The target is an FeS cluster biogenesis domain-containing protein from Bacillaceae.

Target sequence: MNITFTDEAVKRLEKLMCELETSVLQLKYDTDGCGCVVNGVAMLFISEKAESDYLKVDTNYKPIYLPKEAIVYWDDNMTIGYVEKYNCFQLKSSVQMINPRMSLINECQSA

Starting binder sequence: DRFMFYFNFAMEFYNMIMKNGLTEGVDTDMIDDALTSGDEKKLEAVYNKYRYRYEAYKKLIAAQ

All structures and binding effects here are computed predictions, and none has been checked by experiment.

What happens when the binder's K19, which rests against target V95 and Q96 from helix 1, takes the substitution K19E?

Result: The mutant is predicted to bind far worse, and the model cannot place it reliably on the target. Reversing the charge may be responsible, though these uncharged neighbors do not explain why. The starting design remains the parent, the best design so far and the one on which mutants are built.

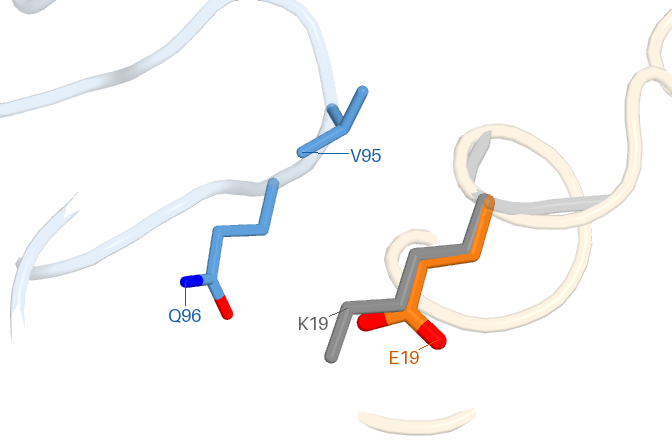
K19E overlaid on the parent's pose near target V95 and Q96, with the old side chain gray, the new one orange and target residues blue. Dashes in these pictures mark polar contacts in a single prediction; the text follows the consensus of the predictions, so the two can differ.

How does D32I/L35M/S37D/G38W fare? In helix 2, D32 hydrogen-bonds to target Q90 and forms a salt bridge with K92, L35 touches target P100, and S37 meets target Y86 and R101. The loop residue G38 grazes target R101.

Result: It is much less likely to bind, by the model, and no dependable complex emerges. Lost polar bonds or a bulky tryptophan in place of flexible glycine could be the cause, but the effects cannot be separated.

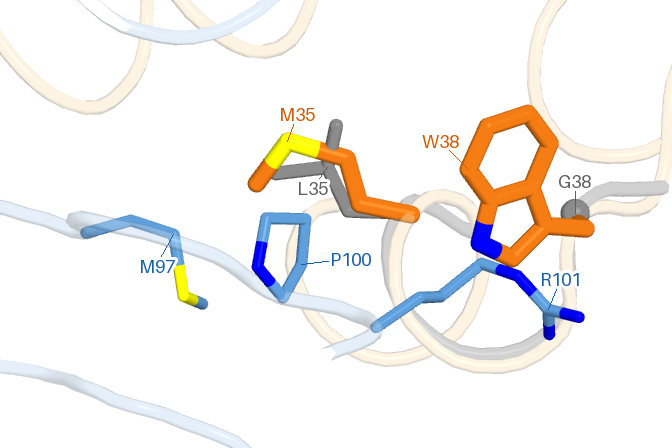
G38W and L35M overlaid on the parent's pose near target M97, P100 and R101.

What does T36A do in helix 2, where the threonine touches target V83 and Y86 and hydrogen-bonds to Q90 and, through the backbone, R101?

Result: The substitution is predicted to be helpful and joins the parent. A36 gives up the bond to target Q90 but keeps the other contacts. A small methyl group probably fits this spot more comfortably than branched threonine.

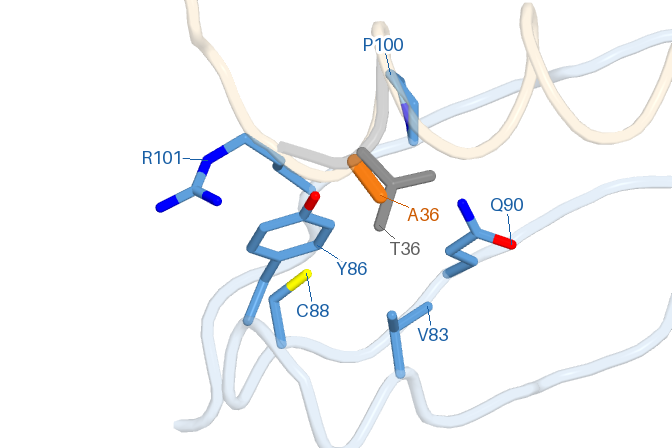
T36A among target V83, Y86, Q90 and R101.

What follows from A36E/S37M, which replaces that alanine beside target V83 and the serine that leans on target Y86?

Result: The pair is predicted to be very damaging, leaving the binder's placement uncertain. Glutamate may bring too much bulk and charge to a partly nonpolar spot, although the methionine could also contribute.

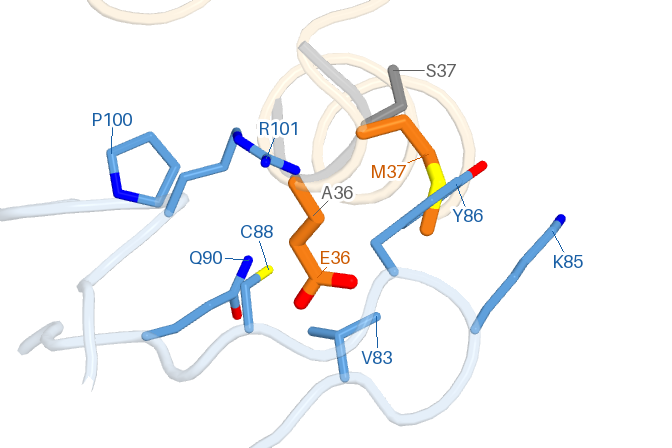
A36E/S37M overlaid on the parent's pose near target V83, Y86 and R101.

How does N15T/M18N/K19F/A36M compare with the parent? N15 touches target Q96 and hydrogen-bonds to the M97 backbone. M18 lies against target V95, which K19 now only brushes, and A36 meets target V83 and Y86.

Result: This mutant is far inferior by the score and has no clear binding mode. Threonine may not reach the target backbone, asparagine is a poor partner for valine, and methionine may crowd position 36.

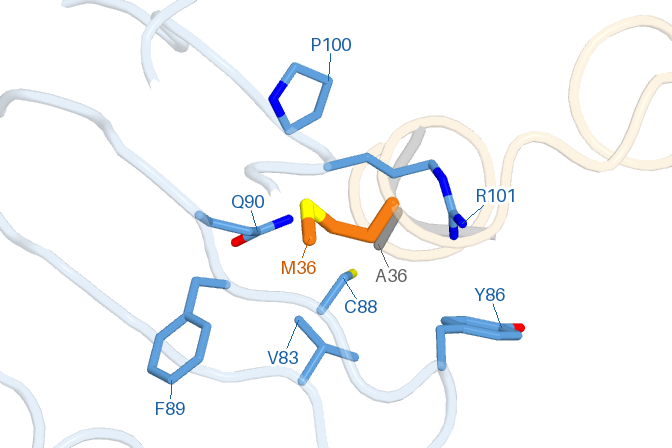
A36M overlaid on the parent's pose near target V83, Y86 and Q90.

What is the effect of D33V, given that this helix 2 aspartate forms a salt bridge with target K85 and both touches and hydrogen-bonds to Y86?

Result: The mutant is predicted to bind much worse, with no trustworthy placement. Valine can make neither polar bond and is not a strong helix former. Since the substitution stands alone, it suggests that D33 is an important anchor.

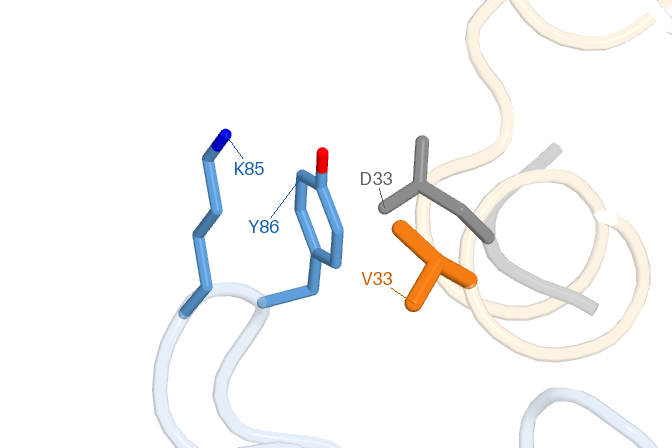
D33V beside target K85 and Y86.

What about F7Y/N15Y/D33N/A36L? In the parent, F7 rests on target P100, N15 bonds to the backbone of target M97, D33 pairs with target K85, and A36 sits against target V83 and Y86.

Result: The set is predicted to be very harmful, and the model settles on no convincing complex. D33N removes the charge needed for the salt bridge, while the other substitutions add bulk at existing contacts. Any of them could be responsible.

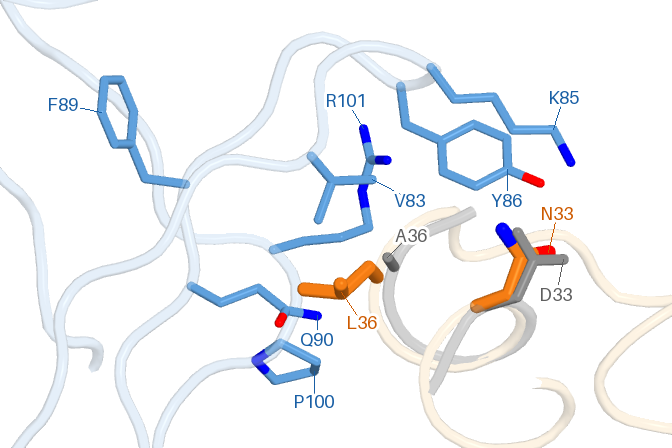
A36L and D33N overlaid on the parent's pose near target V83, K85, Y86 and Q90.

What comes of F7Y/M11F/K19R/A36T? F7 and M11 share target P100, and M11 also touches target M97. K19 skims target V95, while A36 lies against target V83 and Y86.

Result: By the model, the mutant is far less likely to bind, and its position is unresolved. It undoes T36A, but the starting design had a defined interface with threonine there, so the others probably contribute. A rigid ring at position 11, for example, may fit less well than pliable methionine.

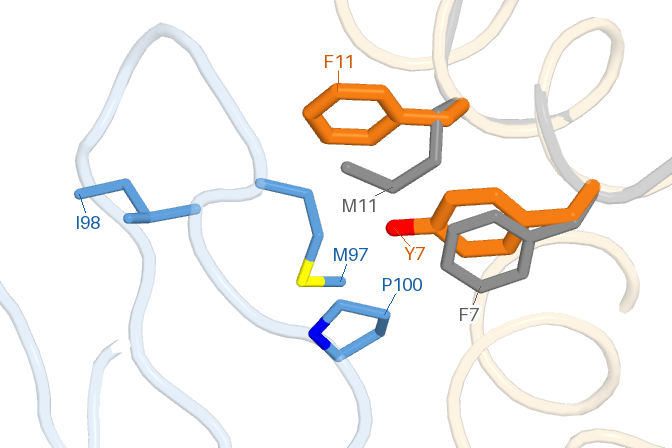
M11F and F7Y overlaid on the parent's pose near target M97, I98 and P100.

What does D1S/F3Y do at the binder's N-terminal end, where neither original residue keeps a consistent contact with the target?

Result: The pair is predicted to be advantageous, and both substitutions are carried forward. S1 still makes no lasting contact, and Y3 only grazes target R101. So slight a touch does not clearly explain the gain.

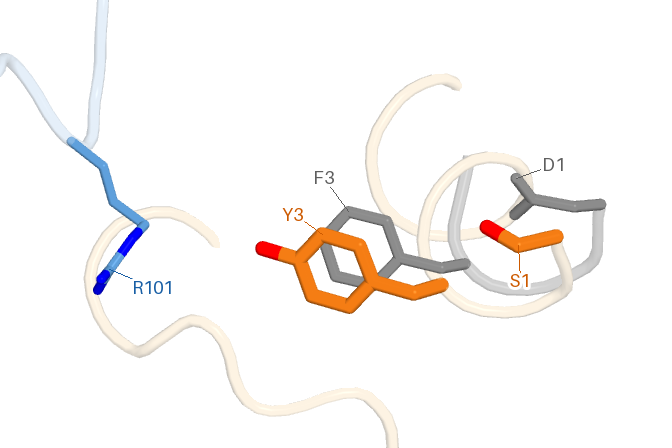
F3Y and D1S, shown with target R101.

How does Y14E/D32S/D33E/A36G perform? Y14 lies on target M97, D32 bonds to target Q90 and K92, D33 bonds to target K85 and Y86, and A36 touches target V83 and Y86.

Result: It is predicted to bind far worse and cannot be placed with confidence. Glycine removes the methyl contact and may loosen helix 2, serine cannot keep a salt bridge, and glutamate is an unlikely partner for target M97.

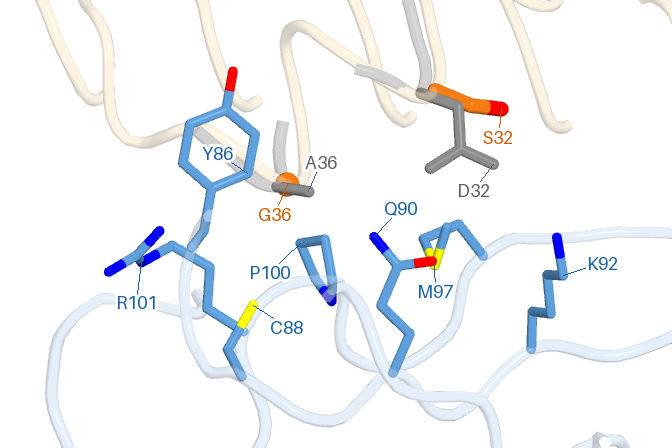
A36G and D32S near target Y86, Q90, K92 and R101.

What does Y14L do to the contact between this helix 1 tyrosine and target M97?

Result: The substitution is predicted to be harmless but brings no clear gain, so the parent keeps Y14. Leucine still touches target M97, and binder M18 gains a contact with target Q96. Nonpolar surface seems to matter more here than the ring or its hydroxyl.

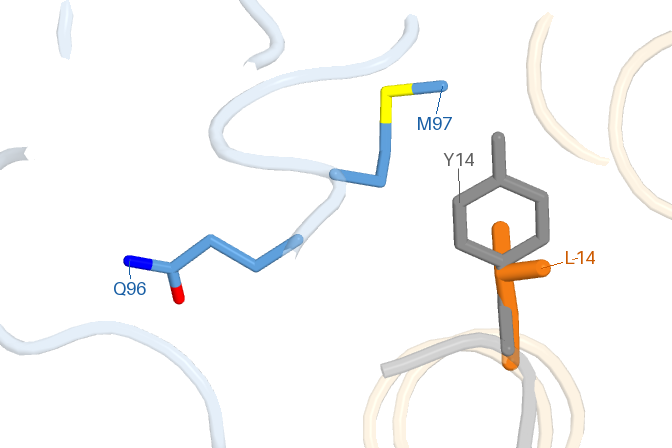
Y14L beside target Q96 and M97.

What happens with A36D/S37T, at two positions that both touch target Y86 and make backbone hydrogen bonds to R101?

Result: The mutant is greatly inferior by the score, with no reliable arrangement of the two chains. As with glutamate earlier, a carboxylate at position 36 may be costly to shield from water. The added branch at position 37 could also interfere.

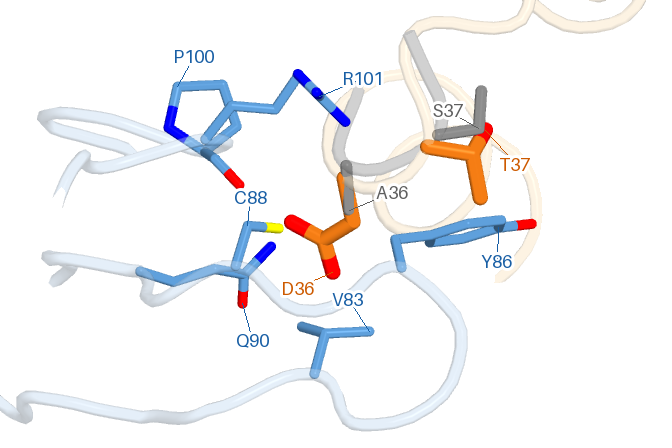
A36D/S37T overlaid on the parent's pose near target V83, Y86 and R101.

How does D32M/K42I fare? D32 makes polar bonds with target Q90 and K92, while K42 in helix 3 hydrogen-bonds to target Y86 and sits near the positive charge of target K85.

Result: The pair is predicted to be tolerated, about level with the parent, and is not kept. M32 lies against target K92 and M97 and makes a backbone hydrogen bond to Q90, while I42 hardly reaches target Y86. Binder K19 loses contact with target Q96, as does A36 with target Y86. New packing and reduced repulsion may offset the losses.

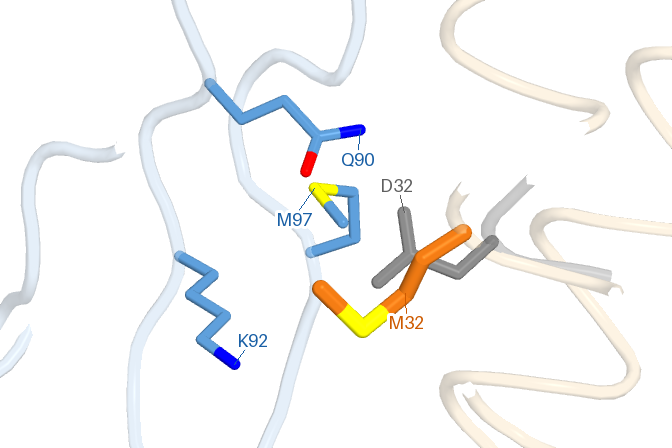
D32M among target Q90, K92 and M97.

What is the effect of I17V/K42I/R53L/Y54M? Of the original residues, only K42 consistently meets the target, at K85 and Y86. I17 is in helix 1, and R53 and Y54 are in helix 3.

Result: This mutant is predicted to bind better and becomes the parent. I42 just brushes target Y86, and the other three still make no lasting contact. Removing a positive charge near target K85 may help, but K42I is never tested alone, and changes within the binder could matter too.

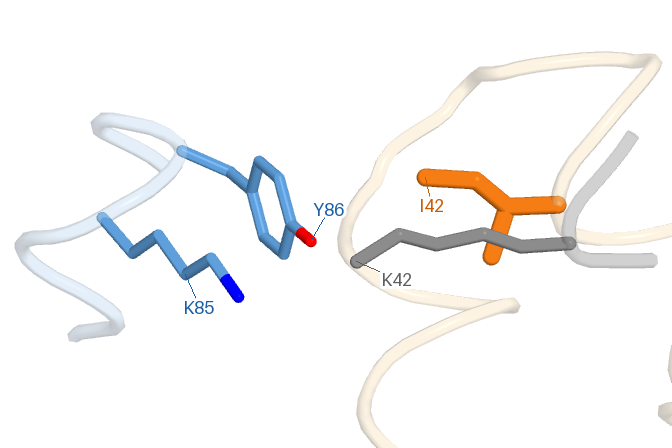
K42I beside target K85 and Y86.

What follows from M18Y/D32S/D33Y/S37A? M18 touches target V95, the two aspartates pair with target K92 and K85, and S37 meets target Y86 and R101.

Result: The combination is predicted to be very harmful. Y18 and A37 preserve the old contacts, and S32 still bonds to target Q90, but Y33 now rests on target V83 and both salt bridges are gone. Binder K19 also parts from target Q96, and A36 from target Y86. The missing charge pairs are a plausible cause.

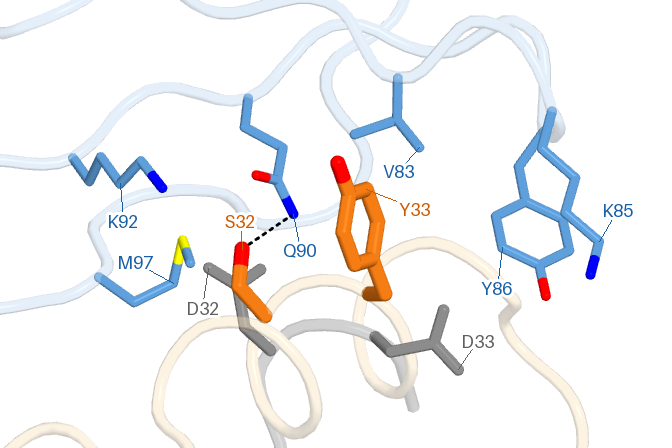
D32S and D33Y near target V83, K85, Q90 and K92.

What does A36L do by itself, replacing the methyl group that sits against target V83 and Y86?

Result: The mutant is much less likely to bind, by the model. Leucine keeps alanine's contacts and adds one with target Q90. Elsewhere, however, D33 loses its salt bridge to target K85, S37 its backbone bond to target R101, and K19 its hydrogen bond to target Q96. The larger side chain probably shifts the binder enough to break them.

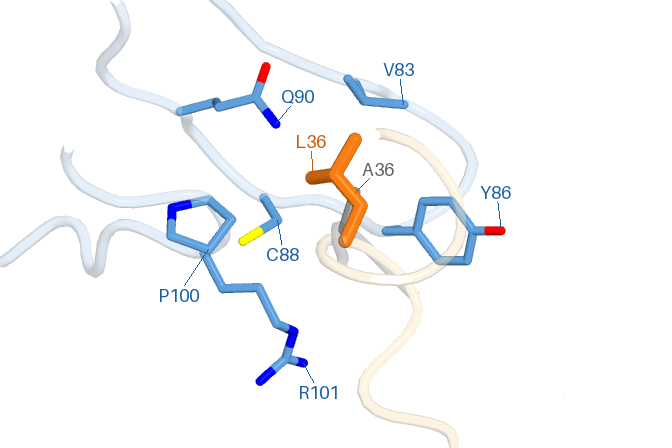
A36L among target V83, Y86, Q90 and R101.

How does K19R/A36T compare? In the current parent, K19 touches target V95 and Q96 and hydrogen-bonds to the latter, while A36 meets target V83, Y86 and R101.

Result: It is predicted to bind worse. R19 keeps the hydrogen bond and the contact with target V95, but no longer packs against Q96. T36 regains its bond to target Q90. The decline fits the earlier preference for alanine over threonine, though arginine may share the responsibility.

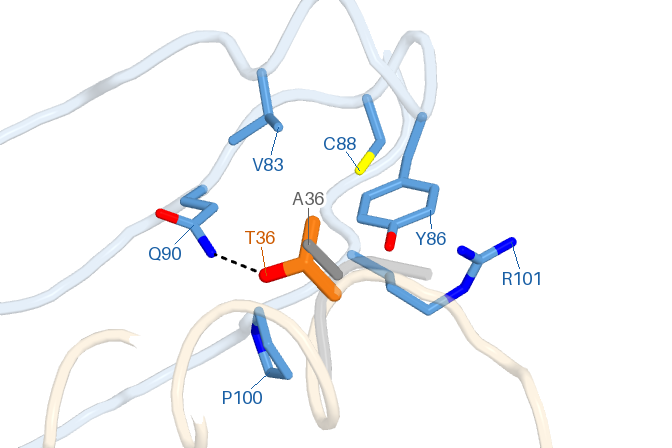
A36T among target V83, Y86, Q90 and R101.

What comes of F7M/N15R/D33N/L35V? F7 and L35 both rest on target P100, N15 bonds to the backbone of target M97, and D33 engages target K85 and Y86.

Result: These substitutions are predicted to be severely damaging, and the modeled complex is unreliable. Arginine may be too long to reproduce asparagine's bond, packing around target P100 may loosen, and position 33 again loses its charge.

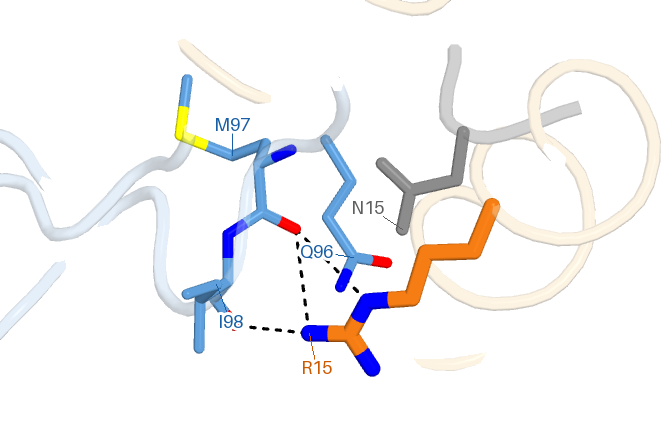
N15R near target Q96, M97 and I98.

What happens with Y3E/D32Q/D33Y/S37V? Y3 lightly touches target R101, D32 and D33 pair with target K92 and K85, and S37 lies against target Y86.

Result: The mutant is far inferior by the score, and its binding mode is left in doubt. Neither glutamine nor tyrosine supplies the charge for a salt bridge, which may account for the loss, although no single substitution is isolated.

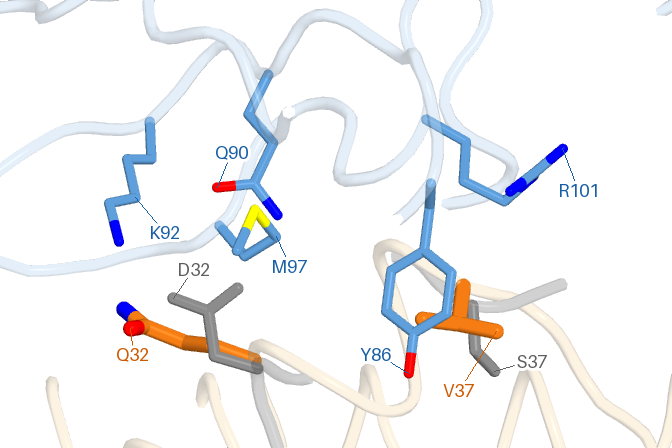
D32Q and S37V overlaid on the parent's pose near target Y86, Q90, K92 and R101.

The best design overall carries D1S/F3Y/I17V/T36A/K42I/R53L/Y54M. It is predicted to bind far better than the starting design, and its interface is modeled with confidence.

Final binder sequence: SRYMFYFNFAMEFYNMVMKNGLTEGVDTDMIDDALASGDEKILEAVYNKYRYLMEAYKKLIAAQ

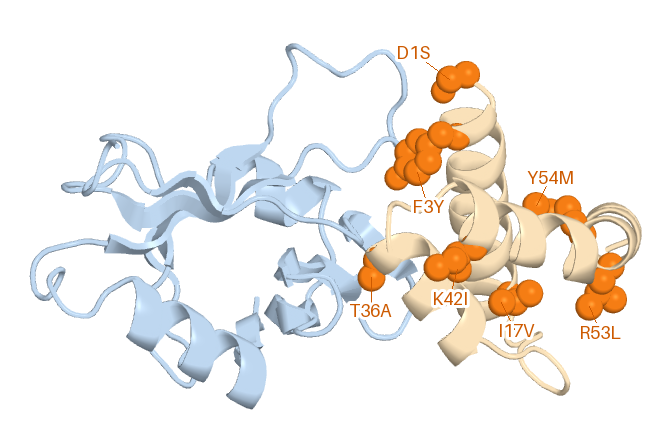
The final complex, with the target pale blue, the binder pale orange and the side chains that differ from the start as orange spheres.

The predictions favor a binder that meets this target with two helices. On helix 1, F7, M11, Y14 and M18 supply nonpolar surface for target P100, M97 and V95, and leucine serves about as well as tyrosine at position 14. N15 offers a short polar side chain to the backbone of target M97, and K19 reaches target V95 and Q96.

On helix 2, they favor aspartate at position 33 for target K85 and Y86, and alanine at position 36 against target V83 and Y86. Binder L35 covers target P100, and the small S37 meets target Y86 and R101, though neither is varied alone. D32 pairs with target K92, but methionine is tolerated there alongside K42I. An uncharged residue at binder position 42 may suit the nearby target K85.

The clearest things to avoid, by the model, are glutamate at position 19, loss of the aspartate at position 33, and side chains larger than alanine at position 36, where an extra local contact can come at the cost of bonds elsewhere in the interface.